# Substitutions in a nanobody against a bacterial nucleotidyltransferase

Target nucleotidyltransferase: MNPKKRDNFLKALDSLEEAIALPIENQRDIAGIIKNFEFVYELGWKFLKAYLEDQGMESGSPKDVLTKAFQSKIINDEKIWLEIIQARNLSVHTYDRELAEKLVSNIKNDYMNSFRELKNIH

Starting nanobody, numbered sequentially: QVQLVETGGGLVQAGGSLRLSCAASGNSLEDYLMGWFRQAPGKQRELVAAILLLGLTGYADSVKGRFTISRDNTKGSVYLQMNSLKPEDTAVYYCAALSVDNTNYEFDYWGRGTQVTVSS

All structures and binding changes here are computational predictions, unconfirmed by measurement.

## 1. L54R

Is predicted binding impaired by L54R in CDR2?

Result: No, it is enhanced, and this mutant becomes the incumbent, the best design so far. Arg54 keeps leucine's packing and backbone hydrogen bond with target Glu83, reaches Ile80 and Asp110, and forms salt bridges with both acids. A longer, positive side chain seems to suit this acidic patch.

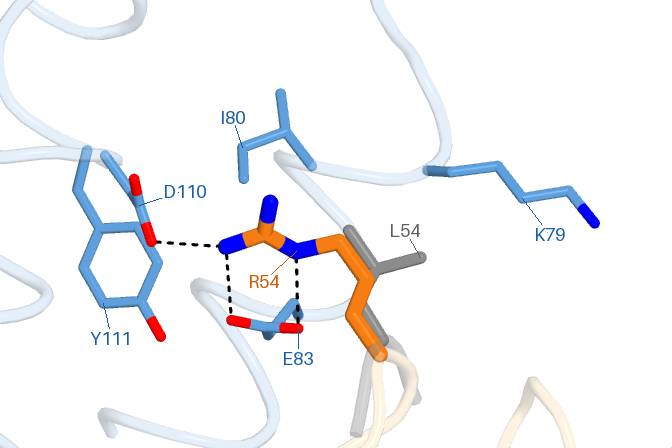
L54R beside target Ile80, Glu83 and Asp110, with the old side chain gray, the new orange and the target blue. Throughout, dashed lines are the polar contacts of just the one model drawn; the text follows the consensus of the predictions, so the two can differ.

## 2. L52Y and L53Y

How should this CDR2 double mutant rank against the incumbent in predicted binding?

Result: Below it. Tyr53 takes over Leu52's place against target Glu83, Gln86 and Ala87 and hydrogen-bonds to Asn106 and Tyr111, while Tyr52 meets Leu90 and Leu99. The binder's Glu30 loses its bonds to target Lys79 and Gln86, suggesting that the two rings displace CDR1.

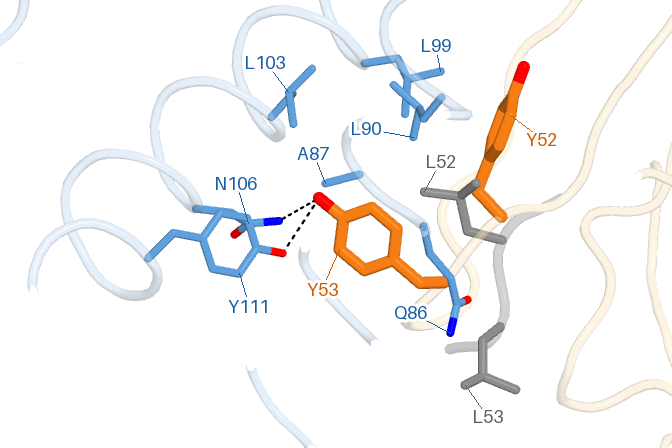
L52Y and L53Y near target Gln86, Leu90 and Tyr111, with the old binder overlaid on the new pose.

## 3. G58A

Consider G58A in CDR2. Does it raise, lower or preserve predicted binding?

Result: It lowers it. Glycine only grazes target Leu99, whereas alanine rests against Lys102. The binder's Lys64 loses its salt bridge to target Asp96, and Ala50 leaves target Leu90, so the added methyl may shift the fit.

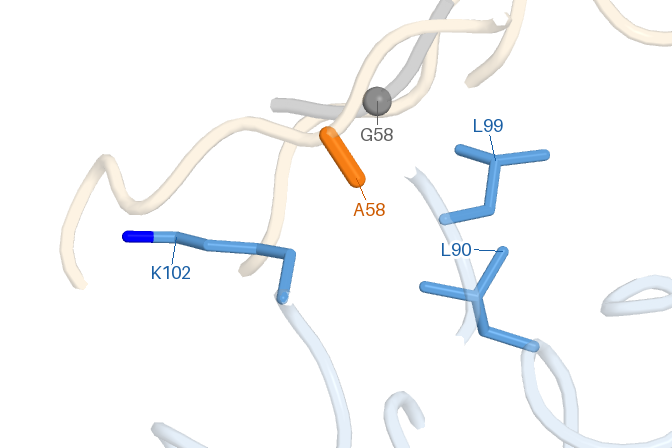
G58A near target Leu90, Leu99 and Lys102.

## 4. L33P and G58D

Are L33P in CDR1 and G58D in CDR2 together positive, negative or null for predicted affinity?

Result: Strongly negative, most likely, and no reliable pose emerges. Proline removes a leucine lying against target Gln86, Asn89 and Leu90, while aspartate brings charge near target Leu99. Either could be responsible.

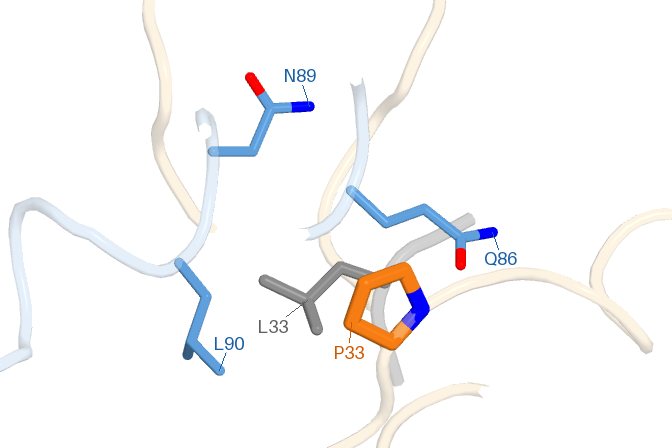
L33P with target Gln86, Asn89 and Leu90.

## 5. V100M

Is predicted binding impaired by V100M in CDR3?

Result: Yes, severely. Methionine keeps valine's contacts with target Lys63 and Ile85 and adds Leu82 and Gln86. However, the binder's Glu30, Asp31 and Lys64 each lose an interaction. The longer side chain may fit only by shifting the nanobody.

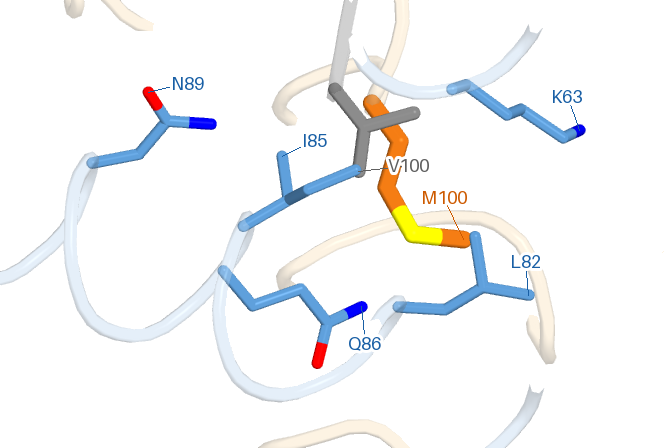
V100M among target Lys63, Leu82, Ile85 and Gln86.

## 6. V100D and D101M

Where should this CDR3 double mutant rank against the incumbent in predicted binding?

Result: Far below it. Asp100 makes no lasting contact where valine met target Lys63 and Ile85. Met101 merely brushes target Pro62, giving up aspartate's hydrogen bonds to Ser61 and the Lys63 backbone. Both positions apparently receive unsuitable chemistry, though their effects cannot be separated.

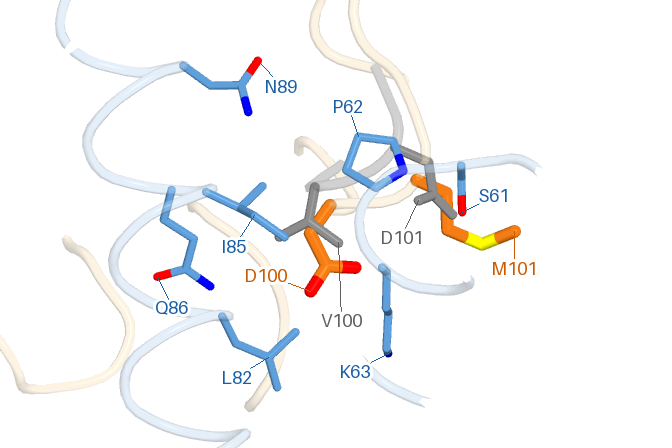
V100D and D101M near target Ser61, Pro62, Lys63 and Ile85.

## 7. L33E and G58R

Consider L33E in CDR1 with G58R in CDR2. Does predicted binding rise, fall or hold?

Result: It falls sharply, leaving no dependable model of the complex. The substitutions put charges near target Leu90 and Leu99, where leucine and glycine sat. Burying either charge could be costly.

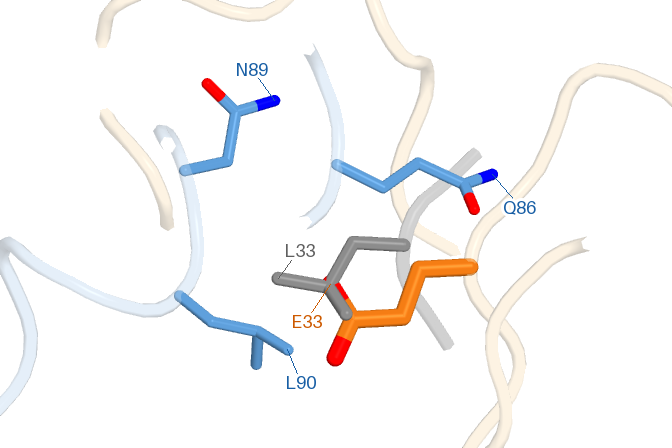
L33E with target Gln86, Asn89 and Leu90.

## 8. Y32F

Rate Y32F in CDR1 as positive, negative or null for predicted affinity.

Result: Null, most likely, so Tyr32 stays. Both rings only skim target Gln86, suggesting that the hydroxyl contributes little.

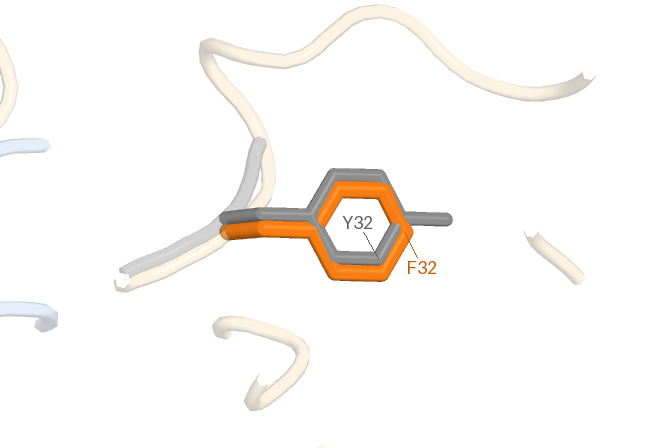
Y32F, with no target residue close enough to draw.

## 9. L53Y and V100R

Is predicted binding impaired by L53Y in CDR2 with V100R in CDR3?

Result: Yes, greatly, and the pose becomes uncertain. Leu53 lay against target Lys79, and Val100 against Lys63 and Ile85. Arginine may crowd that site and repel Lys63, but the tyrosine could share the blame.

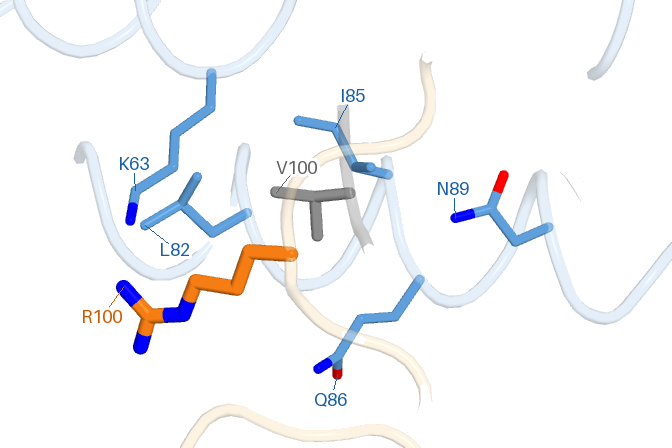
V100R with target Lys63, Leu82 and Ile85.

## 10. T57Q

How should the CDR2 mutant T57Q rank against the incumbent in predicted binding?

Result: Level with it, so Thr57 remains. Marginal contact with target Leu99 and Lys102 gives way to a backbone hydrogen bond with Lys102, without evident benefit.

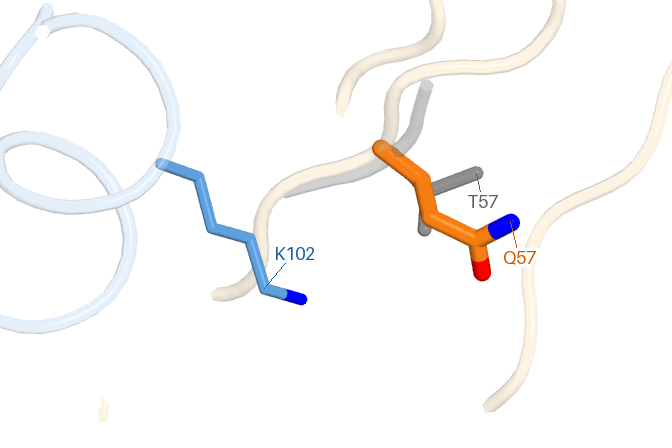
T57Q beside target Lys102.

## 11. L52F

Consider L52F in CDR2. Does it raise, lower or preserve predicted binding?

Result: It lowers it. Phenylalanine keeps leucine's contacts with target Glu83, Gln86 and Ala87 and adds Leu90, but the binder's Asp31 loses its salt bridge to target Lys63. As in mutant 2, bulk here seems to disturb CDR1.

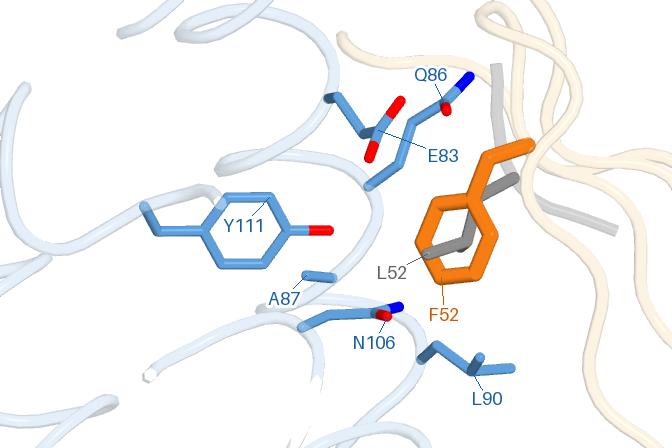
L52F near target Glu83, Gln86, Ala87 and Leu90.

## 12. I51Y and V100W

Rate I51Y in CDR2 with V100W in CDR3 as positive, negative or null for predicted affinity.

Result: Strongly negative, most likely, with no trustworthy pose. Ile51 hardly reaches target Gln86, so tyrosine might instead upset the nanobody's own packing. Tryptophan plausibly overfills valine's site by target Lys63 and Ile85. Neither is tested alone.

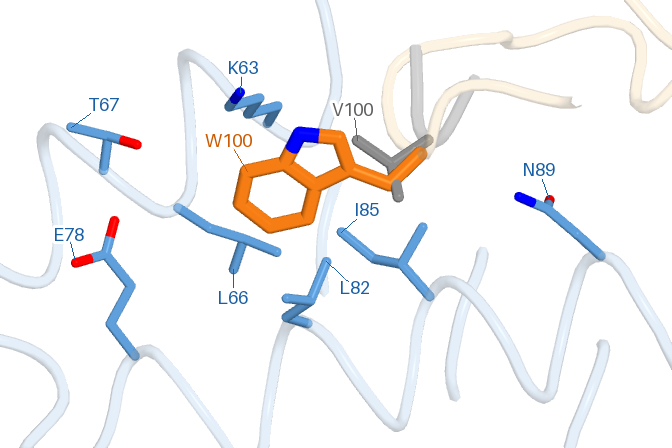
V100W with target Lys63, Leu82 and Ile85.

## 13. E106R

Is predicted binding impaired by E106R in CDR3?

Result: No, it is preserved, and Glu106 stays. Either residue only grazes target His93, which probably explains why reversing the charge matters so little.

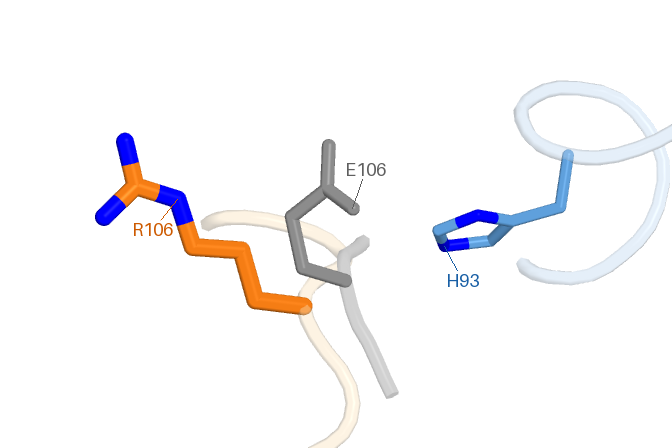
E106R near target His93.

## 14. L52S and G58A

How should this CDR2 double mutant rank against the incumbent in predicted binding?

Result: Far above it, making this the new incumbent. Ser52 trades leucine's packing for a hydrogen bond to target Glu83, and Ala58 settles against target Leu90, Asp96 and Leu99. The binder's Leu53 gains a backbone hydrogen bond to Glu83 and Leu56 reaches target Ala87, although Arg54 loses its salt bridge to Glu83.

G58A alone was unfavorable, so shrinking residue 52 may let the loop sit where alanine fits. Serine is untested alone, so it is unclear whether it needs the alanine.

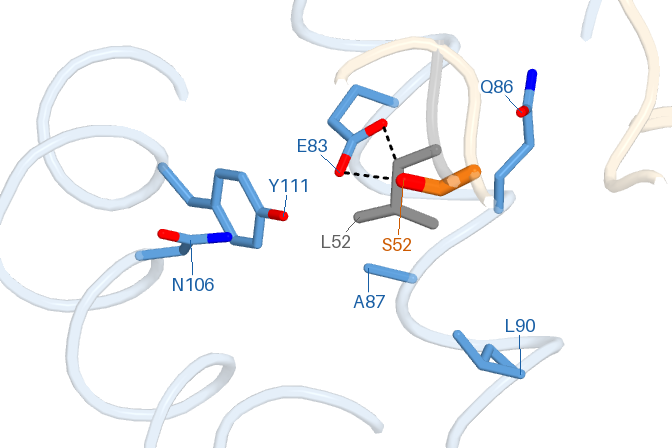
L52S near target Glu83, Gln86 and Ala87.

## 15. S52R and Y105E

Consider S52R in CDR2 with Y105E in CDR3. Does predicted binding rise, fall or hold?

Result: It falls steeply, and the mutant cannot be placed reliably. Arginine replaces the small serine bonded to target Glu83. Glutamate removes a tyrosine that lies against target Arg88 and Val92 and hydrogen-bonds to Arg88. Crowding or lost aromatic packing could each outweigh the complementary charges.

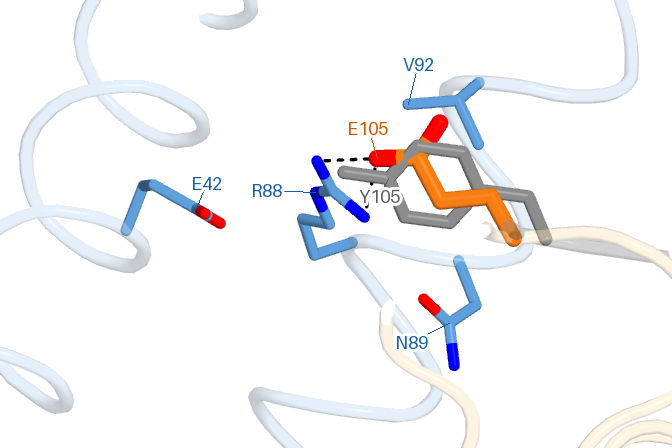
Y105E with target Glu42, Arg88, Asn89 and Val92.

## 16. L98F

Rate L98F in CDR3 as positive, negative or null for predicted affinity.

Result: Null, most likely, and Leu98 is retained. Both side chains rest against target Asn89, and the ring finds no additional partner.

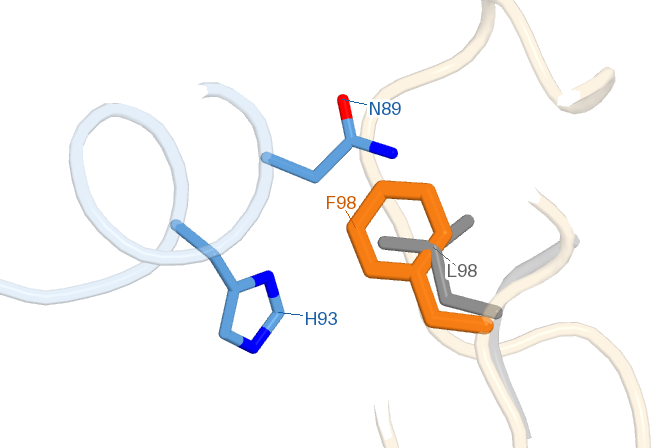
L98F near target Asn89 and His93.

## 17. R54Y

Is predicted binding impaired by R54Y in CDR2?

Result: No, it is preserved, and Arg54 stays. Tyrosine keeps the packing on target Ile80 and Glu83 and the backbone hydrogen bond to Glu83, and also meets Lys79. In this incumbent, reach may matter more than charge.

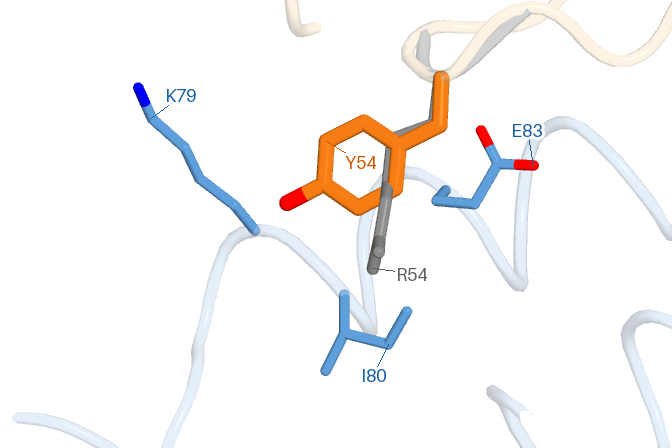
R54Y beside target Lys79, Ile80 and Glu83.

## What this target wants from a binder

The best design is mutant 14, carrying L52S, L54R and G58A, with predicted binding far better than at the start.

Final sequence: QVQLVETGGGLVQAGGSLRLSCAASGNSLEDYLMGWFRQAPGKQRELVAAISLRGLTAYADSVKGRFTISRDNTKGSVYLQMNSLKPEDTAVYYCAALSVDNTNYEFDYWGRGTQVTVSS

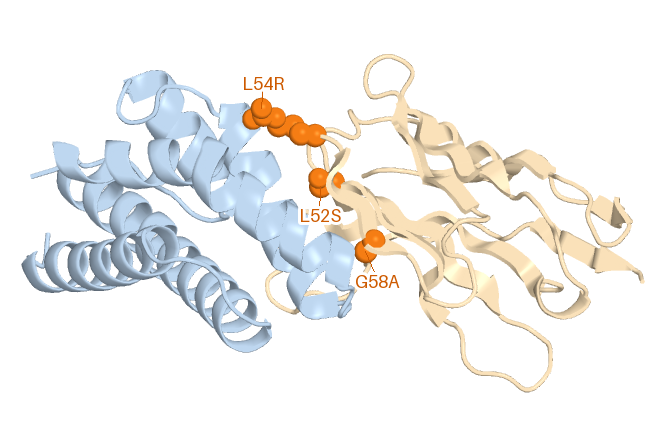
The final complex, with the target pale blue, the binder pale orange and the substituted side chains as orange spheres.

In CDR2, the predictions favor a small polar Ser52 bonded to target Glu83, together with Ala58 against target Leu90 and Leu99. Binder position 54 suits a side chain that reaches target Ile80, either arginine or tyrosine. The binder's Leu53 adds backbone hydrogen bonds, and Leu56 adds hydrophobic packing.

In CDR3, they favor the compact, nonpolar Val100 against target Ile85. The binder's Asp101 hydrogen-bonds to target Ser61 and Lys63, its Tyr105 covers target Arg88 and Val92, and its Leu33 in CDR1 meets target Leu90. These three seem worth keeping, although each is changed only within a pair. Binder Glu30, Asp31 and Lys64 form salt bridges with target Lys79, Lys63 and Asp96, respectively.

The predictions disfavor bulk at binder position 52, longer or charged residues at 100, and charge at 58, though the evidence on charge comes only from double mutants. The substitutions tried at 32, 57, 98 and 106 change little. Extra contacts at one position are a poor guide when the rest of the interface loses its fit.